# Designing a nanobody against a MarR family regulator

The target is a MarR family winged helix-turn-helix transcriptional regulator from Trueperella, possibly a single domain of it.

Target sequence: MQKISPHQETKYVVVDALRRFSEIAEQAIDMGAAGKHIHRTDMRTLSILQRNFANGKDVTTSSIARALGISAPSATSLVDRLESRGHAQRMRSTIDRRIVNVLPTATALQEARDIFLPISQAILESLDGFSEQELTVASEVLSSAAKALEKHIDAQRE

Starting nanobody, numbered sequentially like the target: QVQLVESGGGLVQAGGSLRLSCAASGRAAFSSVMGWFRQAPGKEREIVGAINLFYGPTYYADSVRGRVTISRDYAQNTVYLQMNSLKPEDTAVYYCAAPPEVLVLSRAKPENFNYWGQGTQVTVSS

Folding the sequences together gives this model.
């Protein structure tokens, strides 16, 4: 068995911590969404739409299908459901009228805040014992991991 | 197309107050952060303060801390800058701006922002 360096061992500890956090976060979001009209997967979809639209990307039904790795009919059904519940709205682009963007409503954004704010408060309290420098490094590590996963997902869909 | 519009600037006596508004539309209305910047004649654009629109925390530059408050109206996609105890040194063009991604508010720089208003003049006379 090949001996691994302390640096390599520490990277594995980070990877394991990320996996465990993801599992627990999903549970916390599901519990926070219980009894609300919005579901965890719908919140994830709306978050992707908001982020992409703010960044200058169009957020069409076809782009949703690609982002979520679902069929075109499934994306259409998802958007229809979001609209019927008042969580999304179709808006025609003012630049190219052939483009119809799917965007979160104010209602959906408020429900997301109601779910995430208590979760975020619990996490923030757990971070009180860390220095600003430690938190800065942690945010850089987390951002690097997220970008790596985005790249991995994009490669799988090609 | 203009996606951020500032208003509420004007001439005010030292010690006075002014409330600036920033109305967001289009893509800027979906940003998670809004920042207020200012630029005095002959100086570089500098941060006044910023707000995380999702979570609510605010940041204020040291030069204005205790004298300004940022608030928001989600229904109208509008962010406000309430400025009190104004000084002649506060004379500047004030801009609102939005970045593509969330960021550490205290380290926000103009280059982090991709949506900008056209600015509103604030003049504080002595």
């Amino acid at each position: 068995m090949q001996k691994i360096s302390p640096h390599q061992e520490t990277k594995y500890v980070v990877v394991d911590a990320l996996r465990r956090f993801s599992e627990i976060a999903e549970q916390a979001i599901d519990m926070g969404a219980a009894g609300k009209h919005i579901h965890r997967t719908d919140m994830r979809t709306l978050s992707i739409l908001q982020r992409n639209f703010a960044n200058g990307k169009d957020v069409t039904t076809s782009s949703i299908a690609r982002a979520l790795g679902i069929s075109a009919p499934s994306a259409t059904s998802l958007v229809d459901r979001l609209e019927s519940r008042g969580h999304a709205q179709r808006m025609r682009s003012t630049i190219d009228r052939r483009i119809v963007n799917v965007l979160p409503t104010a209602t959906a954004l408020q429900e997301a805040r109601d779910i995430f704010l208590p979760i975020s408060q619990a996490i923030l309290e757990s971070l009180d014992g860390f220095s600003e420098q430690e938190l800065t490094v942690a945010s850089e590590v987390l951002s690097s991991a997220a970008k790596a996963l985005e790249k991995h997902i994009d490669a799988q869909r090609e | 197309q203009v996606q951020l519009v500032e208003s509420g600037g004007g001439l005010v006596q030292a010690g006075g107050s002014l409330r600036l508004s920033c109305a967001a539309s289009g893509r800027a209305a979906f940003s998670s952060v809004m920042g207020w910047f200012r630029q005095a004649p002959g100086k570089e654009r500098e941060i006044v303060g910023a707000i995380n629109l999702f979570y609510g925390p605010t940041y204020y530059a040291d030069s204005v801390r205790g004298r300004v408050t940022i608030s928001r109206d989600y229904a109208q996609n509008t962010v406000y800058l309430q400025m009190n105890s104004l000084k002649p040194e506060d004379t500047a063009v004030y801009y609102c701006a939005a970045p593509p991604e969330v960021l550490v508010l205290s380290r926000a720089k103009p280059e982090n922002f991709n949506y900008w208003g056209q600015g509103t003049q604030v003049t504080v006379s002595s």

All structures here are predicted, and every binding outcome is computed from their interfaces rather than measured.

## Step 1

Problem: The starting nanobody is the first template, the design to beat. What does S31N/F54I do to it?

Solution: The predicted effect is negative. In the binder's CDR2, F54 lies against target A112, R113 and F116, whereas I54 only grazes R113 and L117. Position 31, in CDR1, brushes target A54 either way. The smaller side chain at 54 probably fills this helical surface less well.

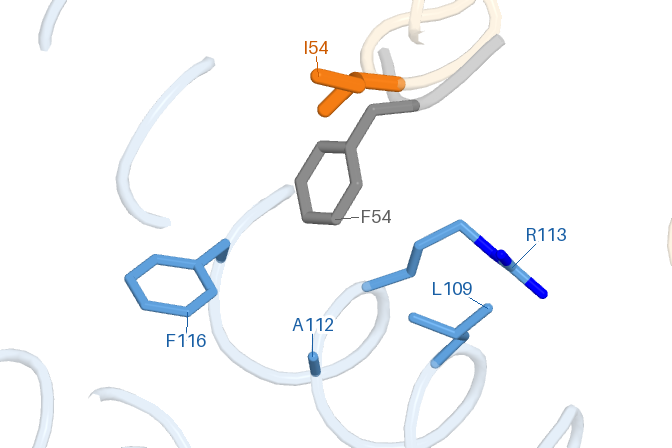
F54I near target A112, R113 and F116, with the old side chain gray, the new one orange and target residues blue. The close-ups each come from a single predicted structure, whose polar contacts are dashed; some don't hold up in repeat predictions, and the text doesn't count them.

## Step 2

Problem: What if F54I has a different partner, in M34T/F54I?

Solution: Again the predicted effect is negative. Binder position 34 stays clear of the target, I54 merely skims target L117, and binder Y55 loses its contact with that leucine. The shared F54I is the likely cost on this template.

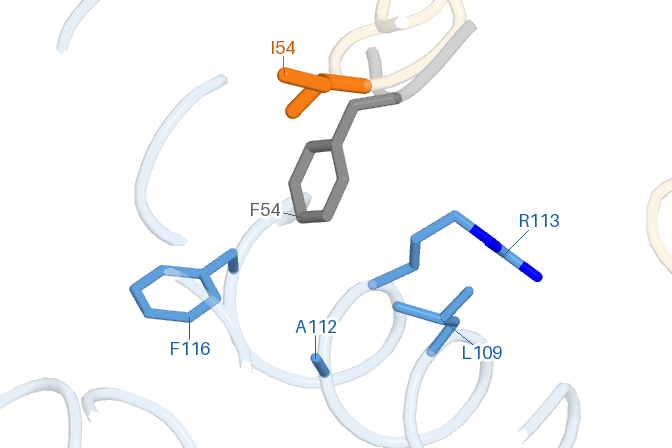
F54I beside target L109, A112, R113 and F116.

## Step 3

Problem: How does S31N/Y55F fare?

Solution: Its predicted effect is negative. Without the hydroxyl, binder F55 still rests on target L117 and S120. Binder F30 loses target P104, as in step 1, which also includes S31N, but the contacts offer little other explanation.

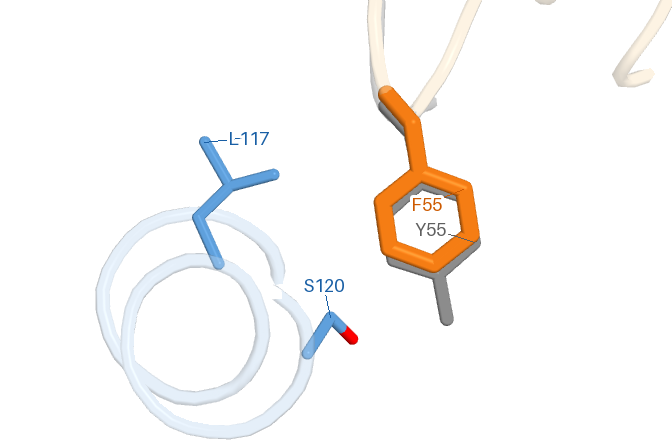
Y55F with target L117 and S120.

## Step 4

Problem: What happens with S31N/Y55F/G56F?

Solution: The predicted effect is neutral, so the template stays. Binder F56 reaches target L124, where glycine offered no side chain. Binder F55 moves onto target F116, and its backbone hydrogen-bonds to S120. G56F is the only difference from step 3, so it appears to recover that loss, plausibly by burying more nonpolar surface.

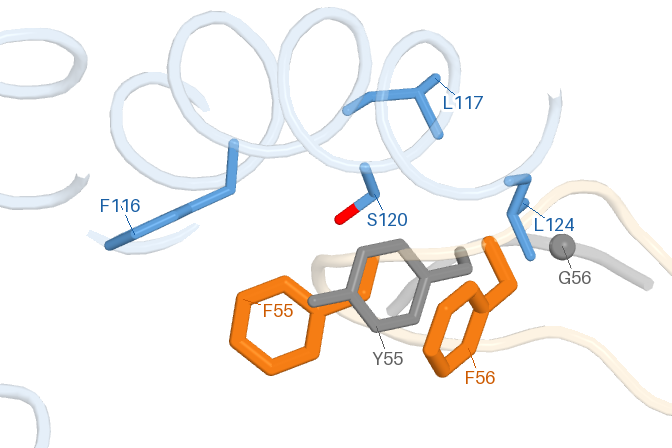
Y55F/G56F among target F116, L117, S120 and L124.

## Step 5

Problem: What should we expect from Y55F/G56F/N112D?

Solution: The predicted effect is positive, and this becomes the template. Binder F55 sits as in step 4, while F56 leans on target S120. The backbones of binder N52 and F56 hydrogen-bond to target R113, and binder L53 settles against target Q50 and L109. A better-seated CDR2 seems to be the gain. Binder D112, in CDR3, stays off the target, and its role cannot be separated from the absence of S31N.

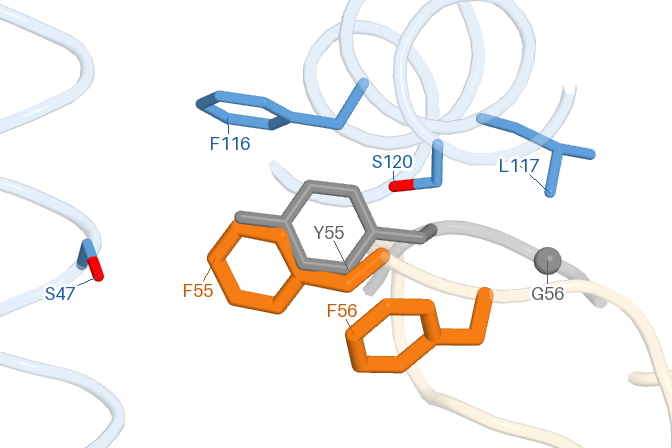
Y55F/G56F near target F116, L117 and S120, with the old binder laid onto the new pose.

## Step 6

Problem: How does the template respond to F54Q/F55Y?

Solution: This pair has a negative predicted effect. Binder F54 nestles among target Q50, L109, A112, R113 and F116; glutamine trades all that for a hydrogen bond to Q50. Binder Y55 keeps target F116 but loses the bond to S120, and L53 loses its packing. A polar amide probably suits this largely nonpolar patch poorly, though either mutation may contribute.

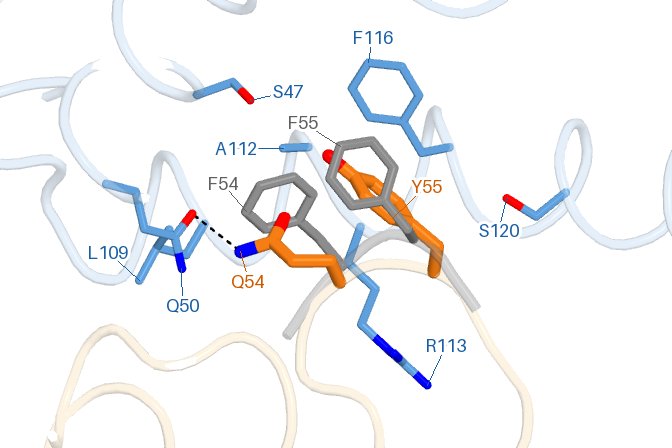
F54Q/F55Y with target Q50, L109, A112, R113, F116 and S120.

## Step 7

Problem: Turning to CDR3, what does P100T/R107H do?

Solution: The predicted effect comes out negative. Binder T100 meets target N55 more closely than proline did, but R107's packing and salt bridge with target E132 give way to a hydrogen bond from H107. Histidine is shorter and mostly uncharged, so the lost charge pair is a plausible cause.

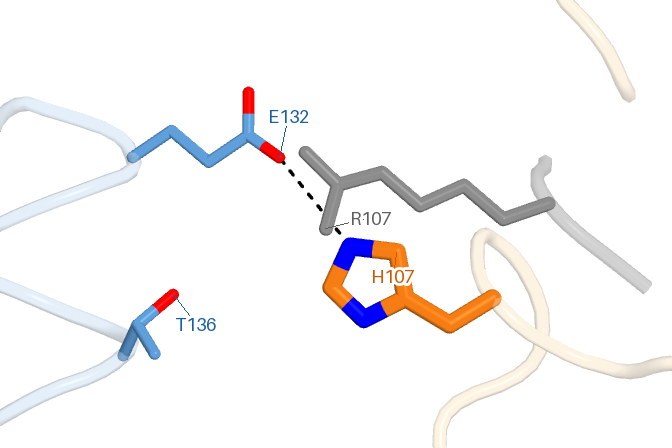
R107H near target E132 and T136.

## Step 8

Problem: What follows from G26N/L53R?

Solution: A strongly negative predicted effect follows, and the binder can no longer be placed reliably. In the template, binder G26 grazes target F53, and L53 fits against target Q50 and L109. A long, charged arginine may not suit that spot, or CDR1 may need glycine's flexibility.

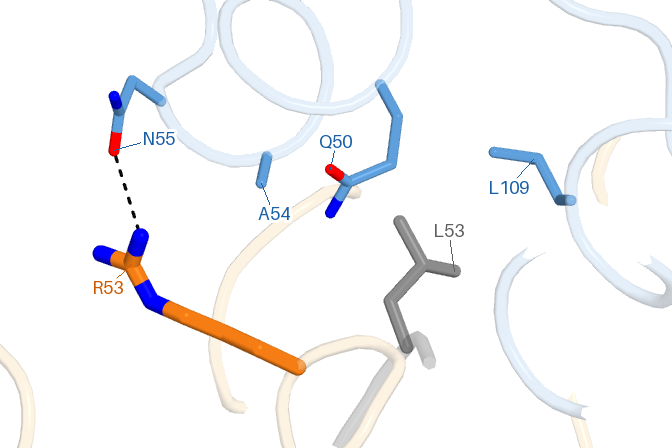
L53R with target Q50, A54, N55 and L109.

## Step 9

Problem: How does R27G/I51V/F54V compare with the template?

Solution: Its predicted effect is strongly negative, with no dependable model of the complex. Binder R27 normally forms a salt bridge with target D58, hydrogen-bonds to the backbone of F53 and K57, and lies along F53 and G56. Glycine can supply none of that side-chain chemistry. Valine also shrinks binder F54 and the marginally involved I51, so the cost may be shared.

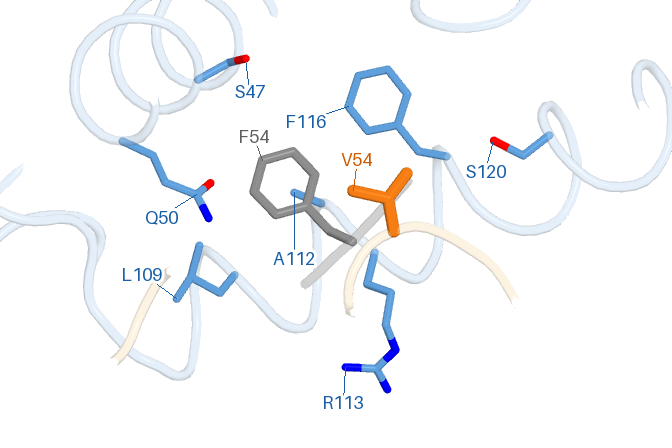
F54V amid target Q50, L109, A112, R113 and F116.

## Step 10

Problem: What is the result of S32P/F56G/L103F?

Solution: The predicted effect is negative. Proline removes binder S32's hydrogen bond to target Q50, G56 gives up target R113 and S120, and binder position 103 remains out of contact. The nanobody repositions, losing the N52 and L53 contacts gained in step 5, which suggests that CDR2 has slipped from its seat.

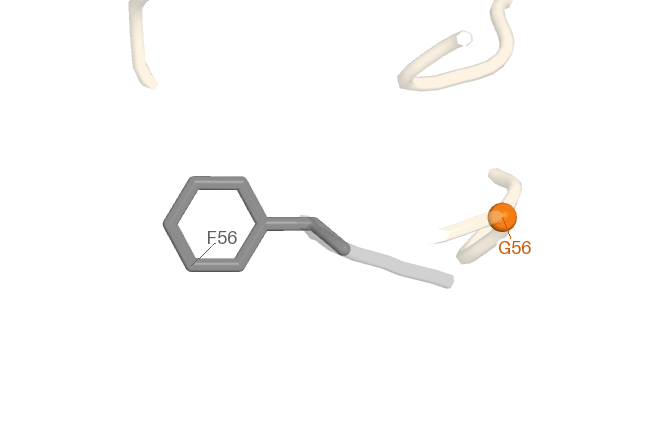
F56G, with the old binder laid onto the new pose and no target residue near enough to draw.

## Step 11

Problem: What does S31N/F54I, the pair from step 1, do on the present template?

Solution: Here the predicted effect is positive, and the design becomes the template. Binder N31 brushes target Q50 and A54, as serine did. Binder I54 touches less than phenylalanine, yet now rests firmly on target A112 and F116. The reseated CDR2 may accommodate isoleucine better, although the contacts do not explain the gain. The same mutations can act oppositely in different backgrounds.

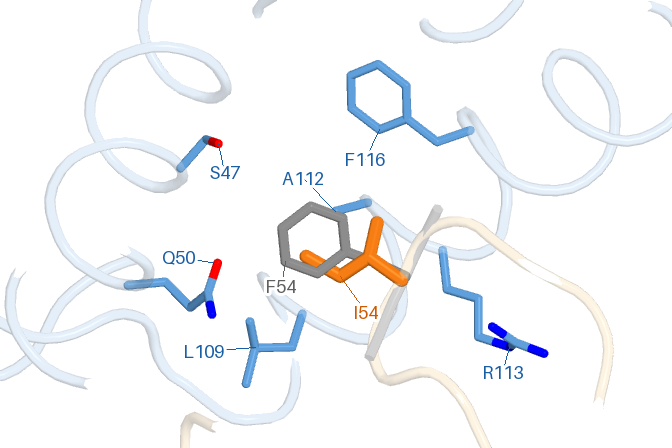
F54I with target Q50, L109, A112, R113 and F116.

## Step 12

Problem: Where does R27I/N31W/L53H lead?

Solution: The predicted effect is strongly negative, leaving the binding arrangement uncertain. Isoleucine cannot reproduce binder R27's salt bridge to target D58. Tryptophan adds bulk near target Q50 and A54, and histidine puts a polar ring where binder L53 met target L109. Any of these could be responsible.

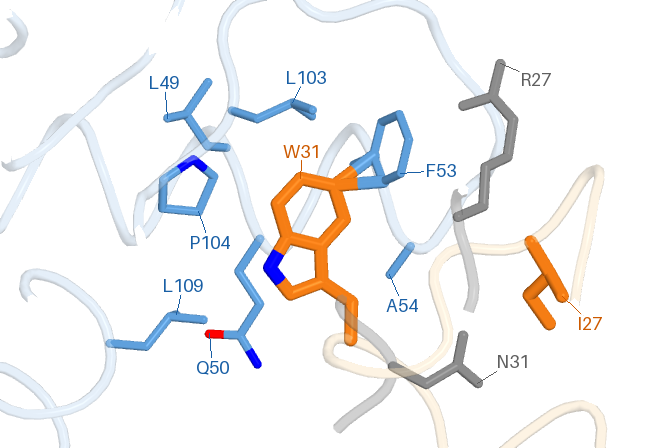
R27I/N31W near target Q50, F53, A54, L103 and P104.

## Step 13

Problem: What about N31D/L53F?

Solution: The predicted effect is sharply negative, and no trustworthy pose emerges. Phenylalanine is nonpolar like binder L53, so the site by target Q50 and L109 may select for shape too. However, D31 introduces a charge at the interface's edge, and its share is unknown.

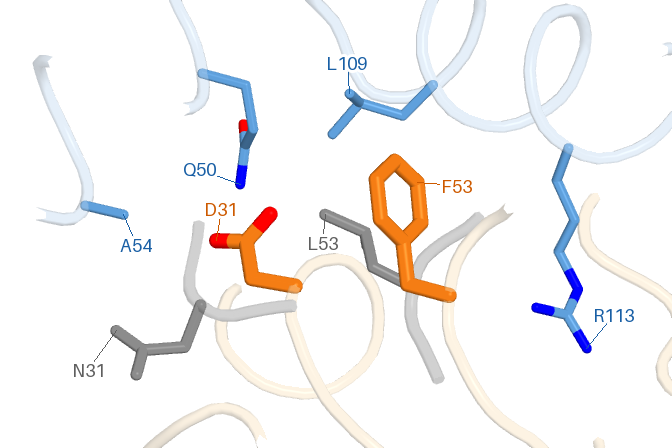
L53F/N31D with target Q50, A54, L109 and R113.

## Step 14

Problem: What does N31S/F56G/P99S do?

Solution: It has a strongly negative predicted effect. None of the new residues holds the target, and F56's contacts with target R113 and S120 vanish. As the binder shifts, F55 gains target L117, S120 and L124, but F30 and N52 lose their backbone hydrogen bonds. Together with step 10, this suggests that F56 helps maintain the pose.

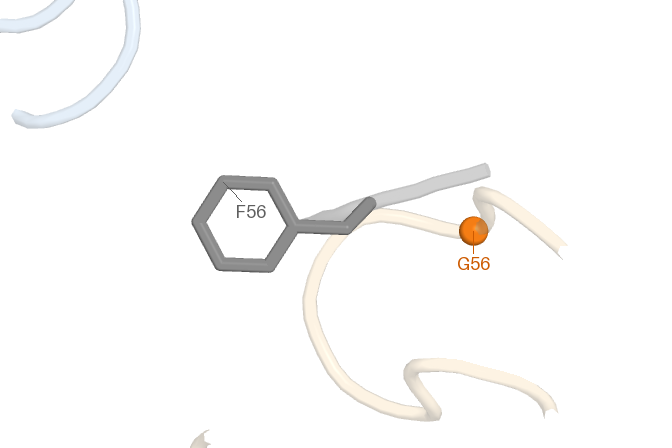
F56G, with the old binder superposed on the new pose and no target residue within drawing range.

## Step 15

Problem: How do the neighboring CDR1 mutations G26N/R27S fare?

Solution: Their predicted effect is strongly negative, and the binder's position becomes unclear. Serine lacks the reach and charge with which binder R27 engages target D58 and the nearby backbone. This fits steps 9 and 12, though G26N also appears in step 8 and may add its own cost.

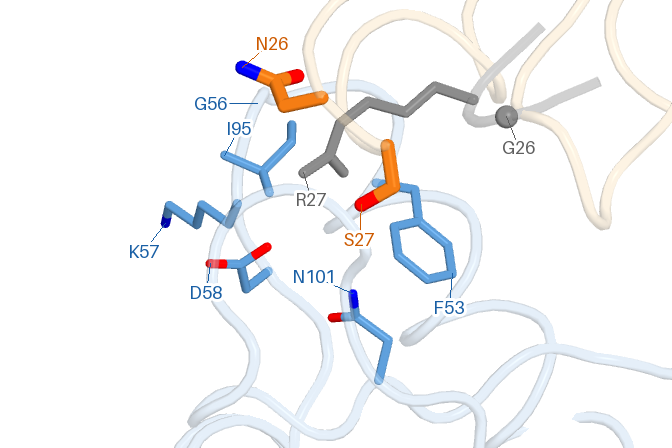
R27S/G26N by target F53, G56, K57 and D58.

## Step 16

Problem: What comes of L53H/F55T?

Solution: The predicted effect is negative, and large. Binder H53 turns to target R113 instead of Q50 and L109. Binder T55 only grazes target L117, abandoning F116 and S120, while binder F56 and P57 lose contacts too. Replacing these nonpolar residues with polar ones appears to loosen CDR2 as a whole.

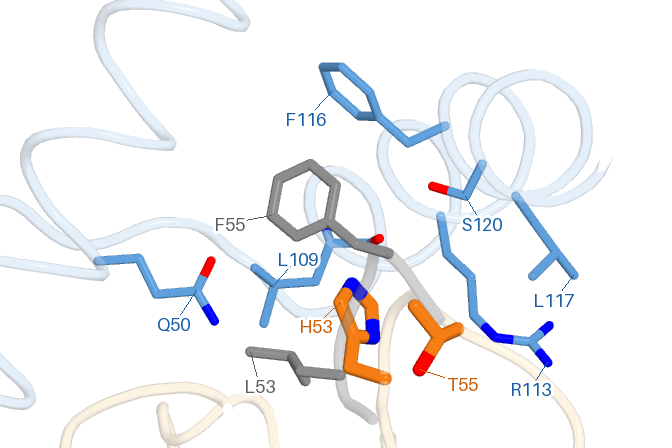
L53H/F55T with target Q50, L109, R113, F116, L117 and S120.

## Step 17

Problem: What does M34T/P99A change?

Solution: The predicted effect is positive, making this the template. Neither binder position contacts the target before or after. Elsewhere, binder F30 trades packing against target Q50 for L109, P100 meets target A54, and E101 hydrogen-bonds to target N55. The mutations probably act indirectly, letting CDR1 and CDR3 settle differently.

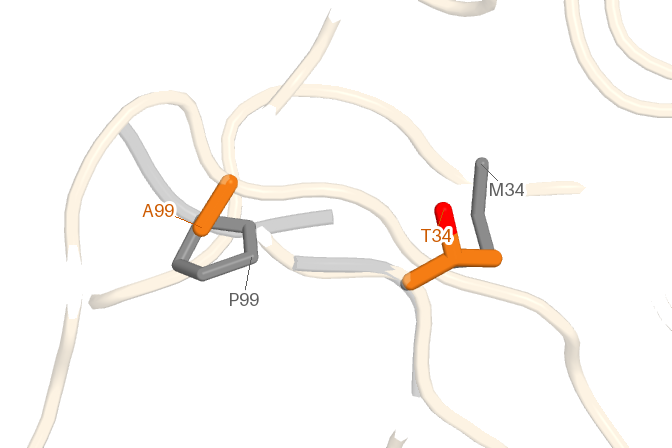
M34T/P99A, with no target residue close enough to draw.

## Step 18

Problem: How does N31V/E101D compare?

Solution: The predicted effect is neutral, and the template is kept. Binder V31 brushes target Q50 and A54 just as asparagine does. The shorter D101 loses E101's salt bridge to target R51 and hydrogen bond to N55. These may be exposed bonds worth little, or binder Y74's new contact with target R113 may compensate.

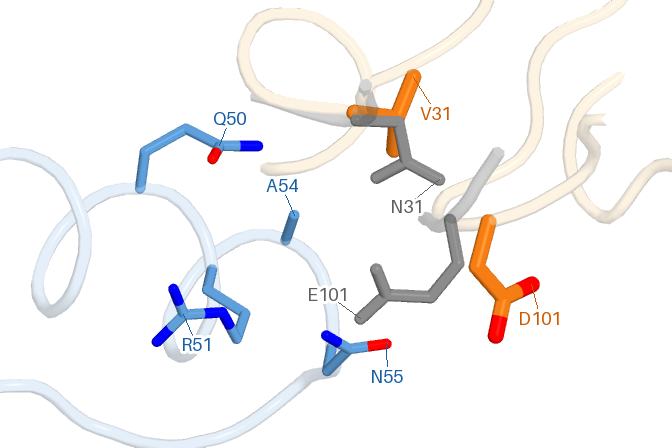
N31V/E101D near target Q50, R51, A54 and N55.

## What the predictions favor

The best design comes from step 17 and carries S31N/M34T/F54I/Y55F/G56F/P99A/N112D. Its modelled interface is confident, and its predicted binding is far better than the starting nanobody's.

Final sequence: QVQLVESGGGLVQAGGSLRLSCAASGRAAFNSVTGWFRQAPGKEREIVGAINLIFFPTYYADSVRGRVTISRDYAQNTVYLQMNSLKPEDTAVYYCAAAPEVLVLSRAKPEDFNYWGQGTQVTVSS

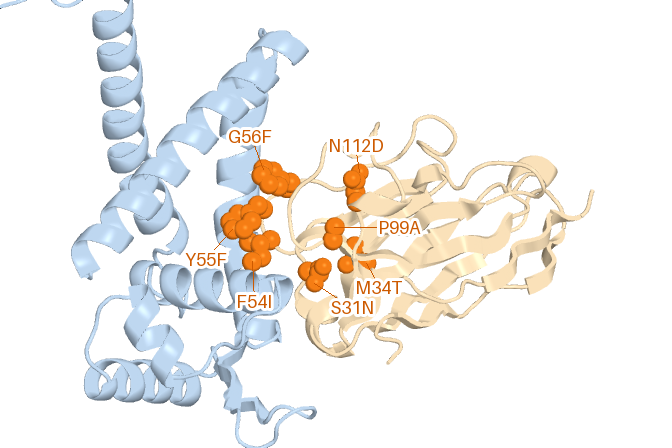
The final complex, with the target pale blue, the binder pale orange and side chains that differ from the start as orange spheres.

In CDR1, the predictions favor a long, positive R27 reaching target D58 and the adjacent backbone. Beside it, aromatic F30 covers target F53, L103, P104 and L109, and small, polar S32 bonds to target Q50. Binder position 31 is peripheral and accepts asparagine or valine.

In CDR2, they favor a nonpolar run: L53 against target Q50 and L109, I54 against L109, A112 and F116, and phenylalanines at 55 and 56 against F116 and S120. Backbone hydrogen bonds to target R113 and S120 secure this loop, and isoleucine at 54 is favored only with it so seated. Framework Y74 adds packing against target A106, L109 and Q110.

In CDR3, they favor arginine at 107 opposite target E132, while E101's pairing with target R51 seems dispensable. Binder T34 and A99 are favored together without touching the target.

The predictions argue against replacing binder R27 or L53, returning 56 to glycine, or putting glutamine at 54 or threonine at 55, although each of these was tried only alongside other mutations.